Researcher: The target is the Stress-response A/B barrel domain-containing protein from Sordariomyceta, perhaps one domain of it.
Target sequence: MASKIVRITMFKLPLKEDQQKLLGFYKTLSETATKGGKPYILSLAAGPAYEDVRSQGFTLVARSEFKDMEDMKYYDDGCEAHAELKKGAKTLGVEGVMTVYYTPEVVKG
Starting nanobody, numbered sequentially along the chain: QVQLVESGGGLVQPRGSLRLSCAASGFTTDPLLVSWYRQAPGKEREMVSTINVALGSTNYSDSVKGRFTISRDNAKNTVYLHMNSLKPEDTAVYYCNAQDFGITPWGQGTQVTVSS

This is the structural model for those sequences.
């Protein structure tokens, strides 16, 4: 069984207009990301966070899955589609970013 | 290989001022955010101030708001933390960190000591 990597990136992005722009960049990423000319992101989901004091100012969340650490590292360092998303995000009023990645050890469903 | 080097720390009397510098190298493009953090002995590292590099917008923790100012120079190679009205509780090692969707290691930091 491959050791899938799940990646969570959360943004402090207070303006709703900026949130919609970033979601558009994630849509483009989901449609264009390739490794060796083939899709490699197993799944991608992004959306605005619901308001809650526990969110501590994070307003937008992206979740992605990769078959292994190599593909996750490629997403960081080699993926042109992700590089385009990063360029776009730099035009927005981001106030903070948190990224974690892990292999799920507890799964239900 | 991205490198950030902190400098400008020192010993200062209460109500004094210091300017810390965060010199950046190894970036091919500007980072998304540059932030100052501090860590006092026995405490967790805490955020002090952040600047959005492209937009110039700034944020501050409540403990330093009104006393500290983060800025970027015209050459855009260096980020500063201007610290005014310093208090003994500002004593800490100060670190800068850049975020560009990757992980940036912490440097050695620069010590700020506010004596009584």
């Amino acid at each position: 069984m491959a050791s899938k990597i799940v990646r969570i990136t959360m943004f402090k992005l207070p303006l709703k207009e900026d949130q919609q722009k970033l979601l558009g960049f994630y849509k483009t990423l989901s449609e264009t990301a390739t490794k060796g000319g083939k899709p490699y992101i197993l799944s991608l989901a992004a959306g605005p966070a619901y308001e809650d004091v526990r969110s501590q100012g994070f307003t937008l969340v992206a979740r992605s899955e990769f078959k292994d650490m190599e593909d996750m590292k490629y997403y960081d360092d080699g993926c042109e589609a992700h590089a385009e998303l990063k360029k776009g995000a730099k035009t927005l009023g981001v106030e903070g970013v948190m990224t974690v990645y892990y292999t799920p050890e507890v799964v239900k469903g | 290989q991205v490198q950030l080097v902190e400098s400008g720390g020192g010993l200062v009397q209460p109500r004094g001022s210091l300017r810390l510098s965060c010199a950046a190298s190894g970036f091919t493009t500007d980072p998304l955010l540059v932030s100052w953090y501090r860590q006092a002995p026995g405490k967790e590292r805490e955020m002090v101030s952040t600047i959005n590099v492209a937009l110039g917008s700034t944020n501050y923790s409540d403990s330093v708001k009104g006393r500290f100012t983060i800025s970027r120079d015209n050459a855009k190679n260096t980020v500063y933390l201007h610290m005014n009205s310093l208090k003994p509780e500002d004593t800490a090692v100060y670190y800068c960190n850049a975020q560009d969707f990757g992980i940036t290691p912490w440097g050695q930091g620069t010590q700020v000591t506010v004596s009584s």
The structures here are computed, and so is every effect on binding: these are predictions, not measurements.

Researcher: The first design carries p.Leu33Asp, in CDR1. What does the binder's Leu33 do before the change?

Modeller: It packs against the target's Glu95 and Gly96, on a strand at the edge of the site. Asp33 is predicted to impair binding by a large margin, so the starting design remains the running best. The model offers no pose reliable enough to read new contacts from. A likely reason is charge: the replacement puts an acid where a greasy side chain sat, close to the target's own acidic Glu95.

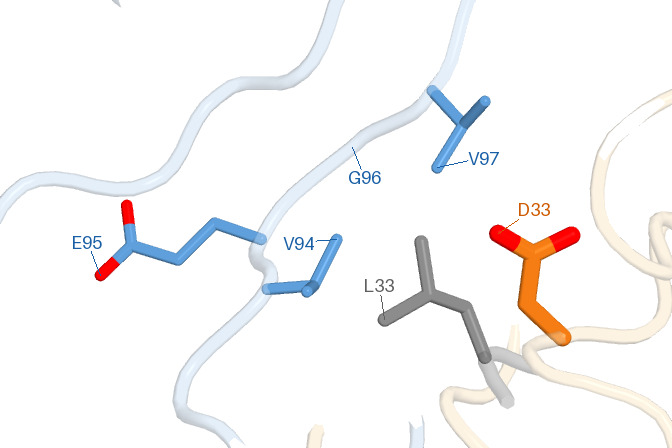
Binder p.Leu33Asp near target Val94, Glu95, Gly96 and Val97, with the old side chain in gray, the new one in orange and the target's residues in blue. Here and below, any dashes link polar atoms that lie close in one sampled model; the text goes by what most predictions agree on, which may be fewer bonds.

Researcher: Next is p.Phe101Arg, in CDR3. What does Phe101 contribute?

Modeller: Its backbone hydrogen-bonds to the target's Arg7, while its ring packs on Phe11, Lys86 and Ala89, between a strand and a helix of the target. With Arg101 the design is a far poorer predicted binder, and the starting design stays in place. No trustworthy pose comes back, so the fate of those contacts is unknown. Probably the positive charge is at fault, since it would sit among nonpolar residues and near the target's Lys86, which is also positive.

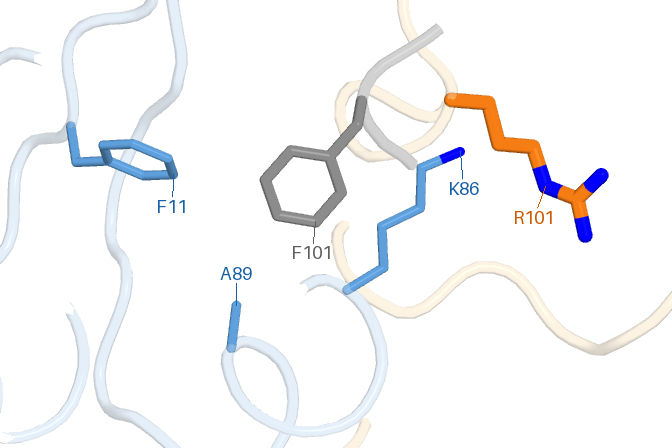
Binder p.Phe101Arg, laid onto the earlier design's pose, with target Phe11, Lys86 and Ala89.

Researcher: Back to position 33, now with p.Leu33Phe. This side chain stays nonpolar but is larger and aromatic. How does it compare with Leu33 on the target's Glu95 and Gly96?

Modeller: Affinity is expected to be much reduced, and Leu33 is kept. Again the predicted pose is too uncertain to say what Phe33 touches. Greasiness alone does not seem to be enough here; the bulkier ring may simply be too big for the space that leucine fills.

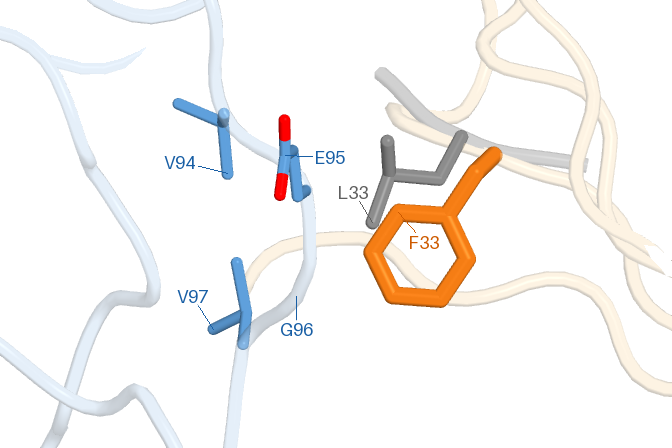
Binder p.Leu33Phe with target Val94, Glu95, Gly96 and Val97.

Researcher: What about p.Gln99Leu in CDR3, which swaps a polar side chain for a nonpolar one?

Modeller: The side chain of Gln99 hydrogen-bonds to the backbone of the target's Val97. Losing it leaves predicted binding about level with the running best, so the replacement is not carried forward. Leu99 packs on Val97 instead, and the binder's Leu55 now also packs on the target's Gly93. The new nonpolar contact may roughly repay the lost hydrogen bond.

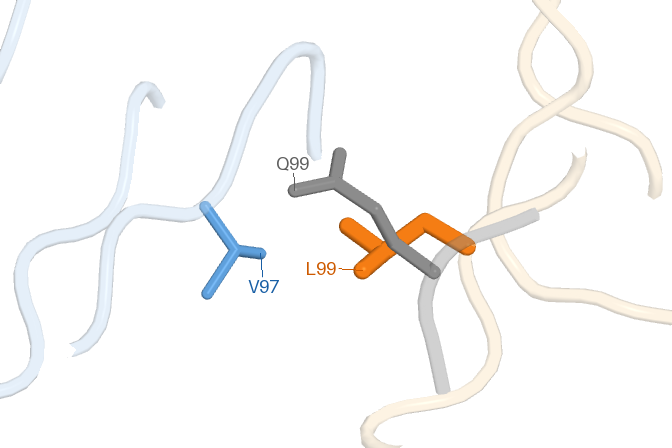
Binder p.Gln99Leu beside target Val97.

Researcher: In CDR2, p.Asn59Asp changes a neutral side chain to an acid of nearly the same size. What is Asn59 next to?

Modeller: It packs on the target's Glu95. The replacement is predicted to weaken binding, a plain loss though not among the largest, and Asn59 stays. Asp59 keeps no steady contact with the target. Two negative charges so close together would be expected to repel each other, which fits the lost contact.

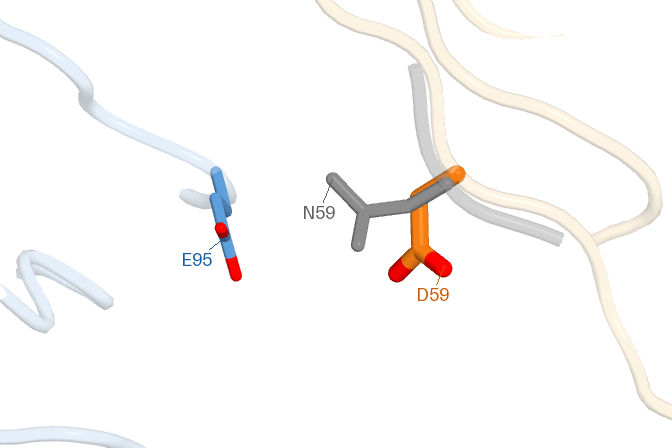
Binder p.Asn59Asp near target Glu95.

Researcher: Position 33 again, with p.Leu33Gln. Glutamine is polar but uncharged, and not much different from leucine in size. Does that suit the patch around the target's Glu95 and Gly96?

Modeller: The prediction is a large loss in binding, and the starting design is still the running best. There is no dependable pose, hence no new contacts to report. Gln33 carries no charge, so repulsion cannot be the whole story at this position; a polar group in a spot that favors a nonpolar one is the likelier common thread with Asp33.

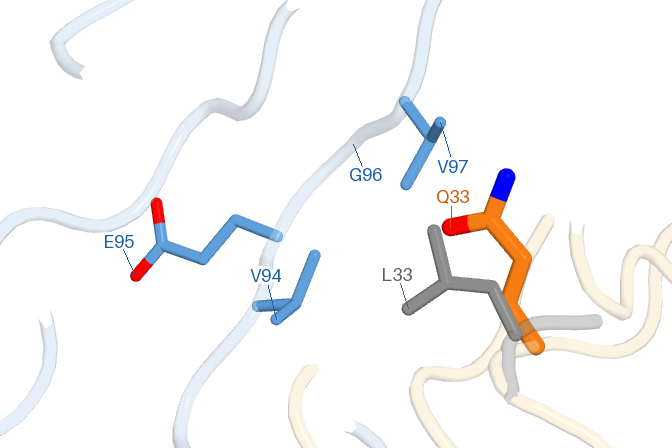
Binder p.Leu33Gln with target Val94, Glu95, Gly96 and Val97.

Researcher: Now p.Phe101Leu, which keeps position 101 nonpolar but gives up the aromatic ring. Phe101 packs on the target's Phe11, Lys86 and Ala89, and its backbone bonds to Arg7. What changes?

Modeller: This design is predicted to improve binding, a clear gain, and it becomes the running best. Leu101 keeps the backbone hydrogen bond to the target's Arg7 and the packing on Phe11 and Lys86, and it touches Val97 in place of Ala89. The smaller, flexible side chain perhaps fits this nonpolar pocket better than the flat ring does.

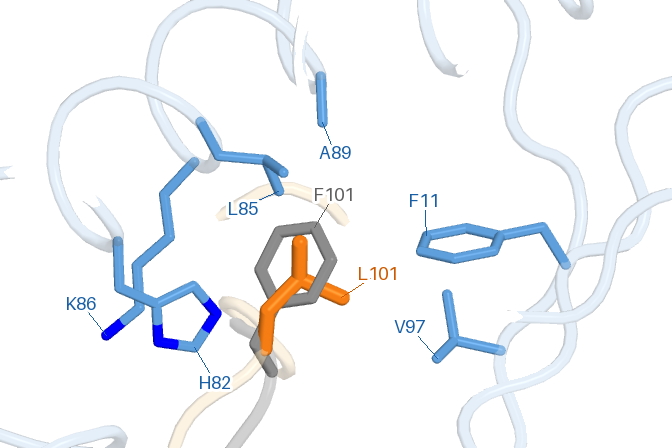
Binder p.Phe101Leu with target Phe11, His82, Leu85, Lys86, Ala89 and Val97.

Researcher: With Leu101 in place, the next design adds p.Asn52Ile, in CDR2. What is at stake?

Modeller: The side chain of Asn52 hydrogen-bonds to the backbone of the target's Leu92 and Val94, in the loop that leads into the Glu95 strand. Swapping it for isoleucine is expected to reduce affinity severely, so Asn52 remains. The model settles on no believable pose. Isoleucine's side chain cannot form hydrogen bonds, so both of those would have to go, which is the probable cause.

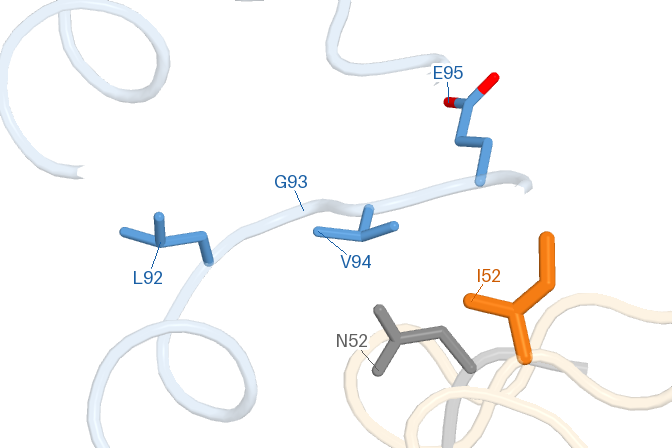
Binder p.Asn52Ile near target Leu92, Gly93, Val94 and Glu95.

Researcher: Then p.Ile103Leu, toward the end of CDR3. The two side chains are the same size and equally greasy. Where does Ile103 sit?

Modeller: It packs on the target's Asp76, on a helix. The change makes almost no difference to predicted binding, and Ile103 is retained. Leu103 makes only light contact with Asp76 and its neighbor Asp77. Two side chains this alike might well be interchangeable at such a spot.

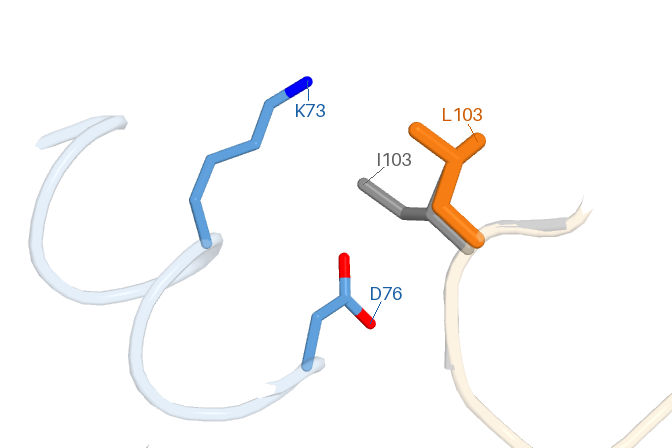
Binder p.Ile103Leu near target Lys73 and Asp76.

Researcher: One position earlier, p.Gly102Ala adds a single methyl group. Does Gly102 do much?

Modeller: Not much: it only grazes the target's Asp76 and Lys86. Ala102 is predicted to bind about as well as the running best, which therefore stands. The added methyl packs on Asp76, and the binder's Ile103 gains packing on the target's Tyr101. Those extra contacts bring no predicted gain, and the model does not show why.

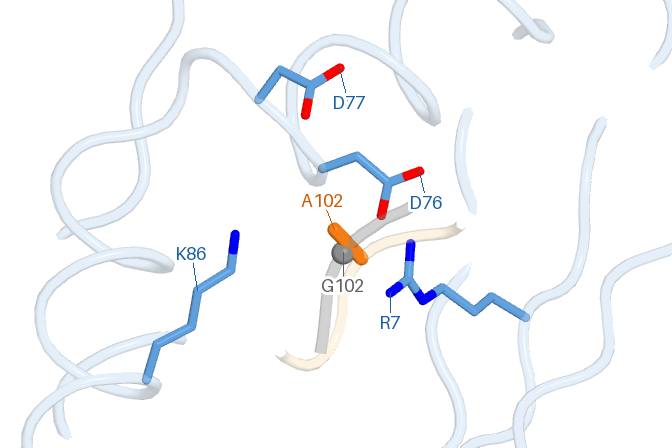
Binder p.Gly102Ala with target Arg7, Asp76, Asp77 and Lys86.

Researcher: In CDR2, p.Leu55Pro. What does Leu55 reach?

Modeller: Only the fringe of the target's Leu92 and Gly93, and lightly. Even so, Pro55 makes a far poorer predicted binder, and Leu55 is kept. The pose is too doubtful to interpret. Losing such slight contacts does not explain so large a drop; proline's rigid ring restricts the binder's own loop, which may matter more.

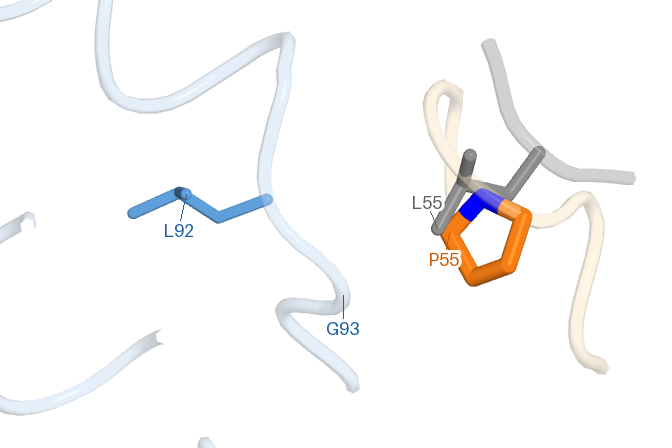
Binder p.Leu55Pro near target Leu92 and Gly93.

Researcher: The next design returns to position 101 with p.Leu101Ile, the same atoms branched differently. Leu101 now packs on the target's Phe11, Lys86 and Val97. Does the branching matter?

Modeller: Apparently so: the replacement is predicted to impair binding, plainly rather than drastically, and Leu101 stays. Ile101 keeps the backbone hydrogen bond to the target's Arg7 and adds one to Thr99, and the binder's Ile103 picks up packing on the target's Tyr101. What disappears is the contact between position 101 and Val97. Isoleucine's different shape may fill the pocket less well, and the extra contacts do not make up for it.

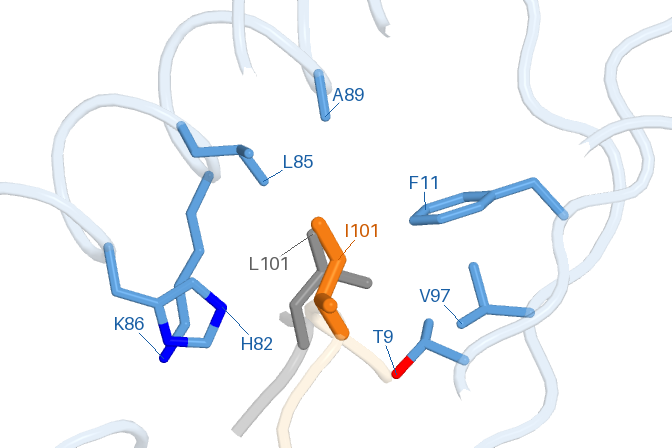
Binder p.Leu101Ile with target Thr9, Phe11, His82, Leu85, Lys86, Ala89 and Val97.

Researcher: And p.Leu33Val, a smaller nonpolar side chain in CDR1? In the running best, Leu33 packs on the target's Val94, Glu95 and Gly96.

Modeller: A large predicted loss, so Leu33 holds its place. This time the contacts can be read: Val33 still packs on Val94 and Glu95 but no longer on Gly96, and the neighboring Leu32 of the binder moves from the target's Val94 to Ala89. The shorter side chain probably leaves a gap that leucine fills.

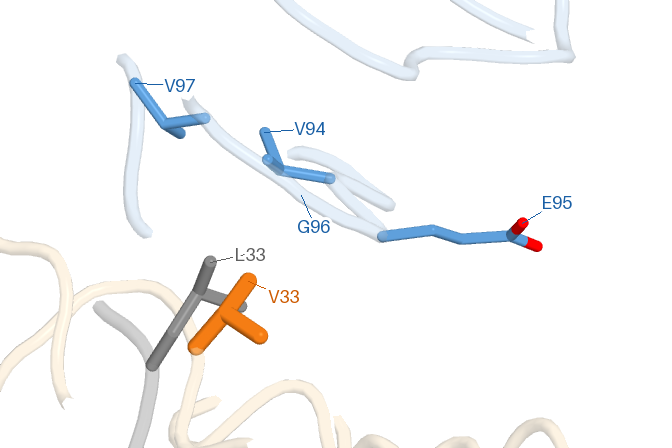
Binder p.Leu33Val with target Val94, Glu95, Gly96 and Val97.

Researcher: Position 59 comes up again with p.Asn59Ser, small, polar and uncharged. What does Asn59 do in the running best?

Modeller: It has only a faint contact with the target's Glu95. Ser59 comes out as neither a better nor a poorer predicted binder, so the running best is unchanged. The same faint contact persists. Serine brings no negative charge, which may be why it is tolerated where Asp59 is not.

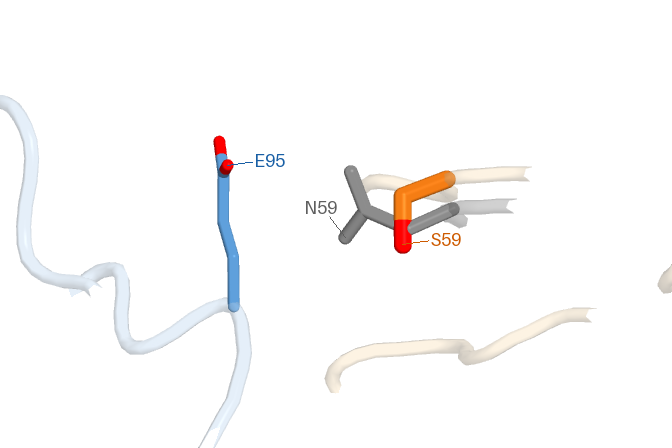
Binder p.Asn59Ser near target Glu95.

Researcher: Next, p.Asn52Arg. Unlike isoleucine, arginine can form hydrogen bonds. Can it stand in for Asn52 at the backbone of the target's Leu92 and Val94?

Modeller: The model says no: the replacement is predicted to weaken binding greatly, and Asn52 is kept. No pose is firm enough to show where Arg52 goes. Being able to hydrogen-bond is seemingly not sufficient; arginine is much longer than asparagine and charged, and may not fit the same space.

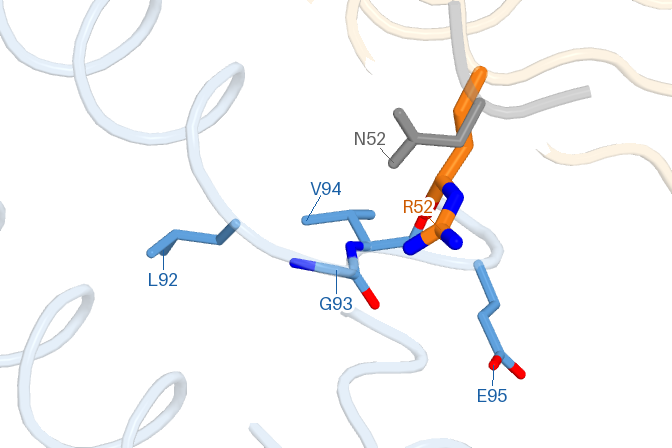
Binder p.Asn52Arg near target Leu92, Gly93, Val94 and Glu95.

Researcher: In CDR1, p.Leu32Lys exchanges a nonpolar side chain for a positive one. What surrounds Leu32?

Modeller: The target's Lys90, at the helix, and Val94, in the loop. With Lys32, affinity is expected to fall steeply, and the running best does not change. The contacts of Lys32 cannot be read with any confidence. The simplest inference is repulsion between two positive charges, the binder's new lysine and the target's Lys90, along with the loss of a greasy partner for Val94.

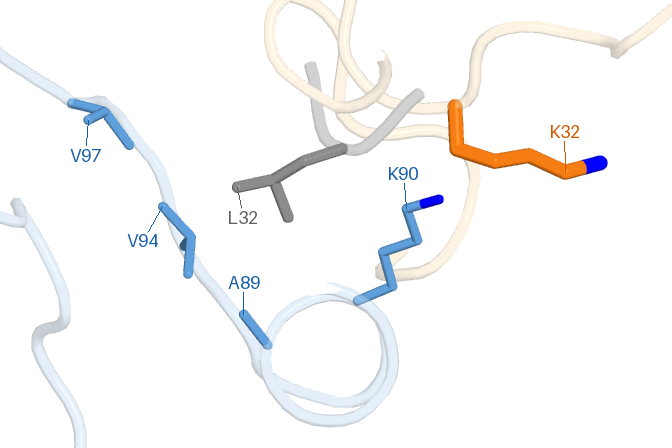
Binder p.Leu32Lys, laid onto the earlier design's pose, with target Ala89, Lys90, Val94 and Val97.

Researcher: Position 103 returns with p.Ile103Phe, larger and aromatic. Ile103 packs on the target's Asp76. What does the ring do there?

Modeller: It makes a better predicted binder, by a clear step, and Phe103 joins Leu101 in the new running best. Yet the modelled contacts are no richer: Phe103 only lightly touches the target's Asp76 and Asp77. The contacts therefore do not explain the gain. The larger aromatic surface may help in some way they do not capture.

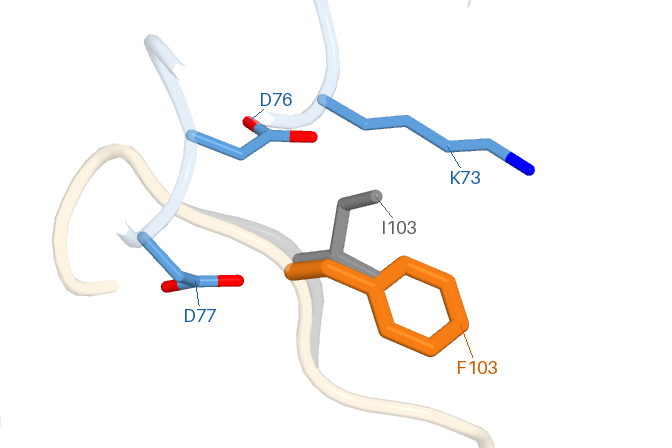
Binder p.Ile103Phe near target Lys73, Asp76 and Asp77.

Researcher: Does Phe103 alter the verdict on p.Asn52Arg? The next design makes that replacement on the new running best, where Asn52 still bonds to the backbone of the target's Leu92 and Val94.

Modeller: It does not. Arg52 again brings a large predicted loss, and Asn52 stays. As before, the pose is too uncertain to give contacts. The same inference holds: a long, charged side chain is a poor substitute for a compact, neutral one here.

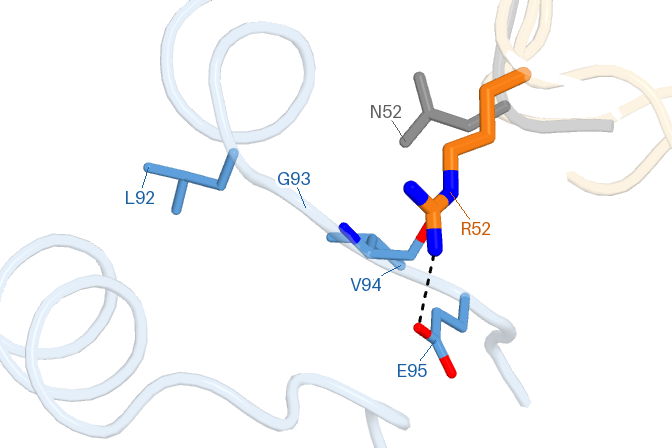
Binder p.Asn52Arg, in the design carrying Phe103, with target Leu92, Gly93, Val94 and Glu95.

Researcher: Which design is the overall best, then?

Modeller: The one carrying p.Phe101Leu/p.Ile103Phe, predicted to bind far better than the starting design. The model is only moderately confident in its interface.
Final sequence: QVQLVESGGGLVQPRGSLRLSCAASGFTTDPLLVSWYRQAPGKEREMVSTINVALGSTNYSDSVKGRFTISRDNAKNTVYLHMNSLKPEDTAVYYCNAQDLGFTPWGQGTQVTVSS

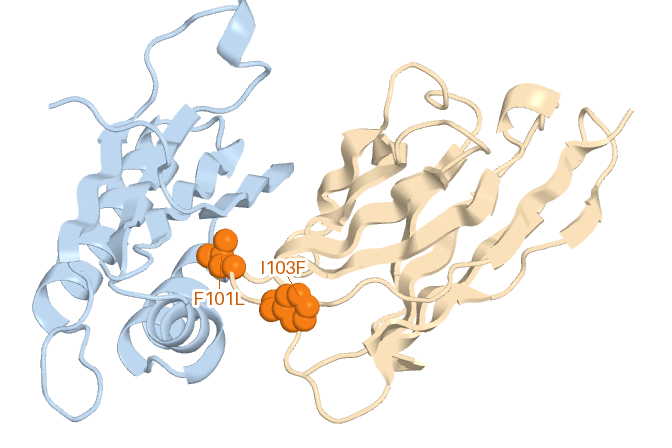
The whole final complex, with the target in pale blue, the binder in pale orange, and the side chains that differ from the start, Leu101 and Phe103, as orange spheres.

Researcher: What does this target want from a binder?

Modeller: The predictions favor a nonpolar core with a few well-placed hydrogen bonds around it. Position 33 is the strictest: leucine packs along the target's Val94 to Val97, while acidic, polar, larger aromatic and smaller nonpolar side chains all bring large predicted losses. Position 32 also favors a nonpolar side chain, and a positive charge beside the target's Lys90 is best avoided.

Researcher: And in CDR3?

Modeller: At position 101 the predictions favor leucine over phenylalanine and isoleucine, against the target's Phe11, Lys86 and Val97; arginine fares far worse. Position 103 favors phenylalanine near Asp76 and Asp77, for reasons the contacts leave open, with isoleucine and leucine about equal behind it. Position 99 accepts either glutamine or leucine, through different contacts with Val97, and position 102 tolerates glycine or alanine.

Researcher: That leaves CDR2.

Modeller: Position 52 favors asparagine, whose side chain bonds to the backbone of the target's Leu92 and Val94; neither a greasy isoleucine nor a long, charged arginine replaces it. Position 59 takes asparagine or serine, but an acid facing the target's Glu95 is predicted to cost affinity. Proline at position 55 is also to be avoided, although that residue hardly meets the target. A light contact, then, is no guarantee that a position is free to change, and an added contact is no guarantee of a predicted gain.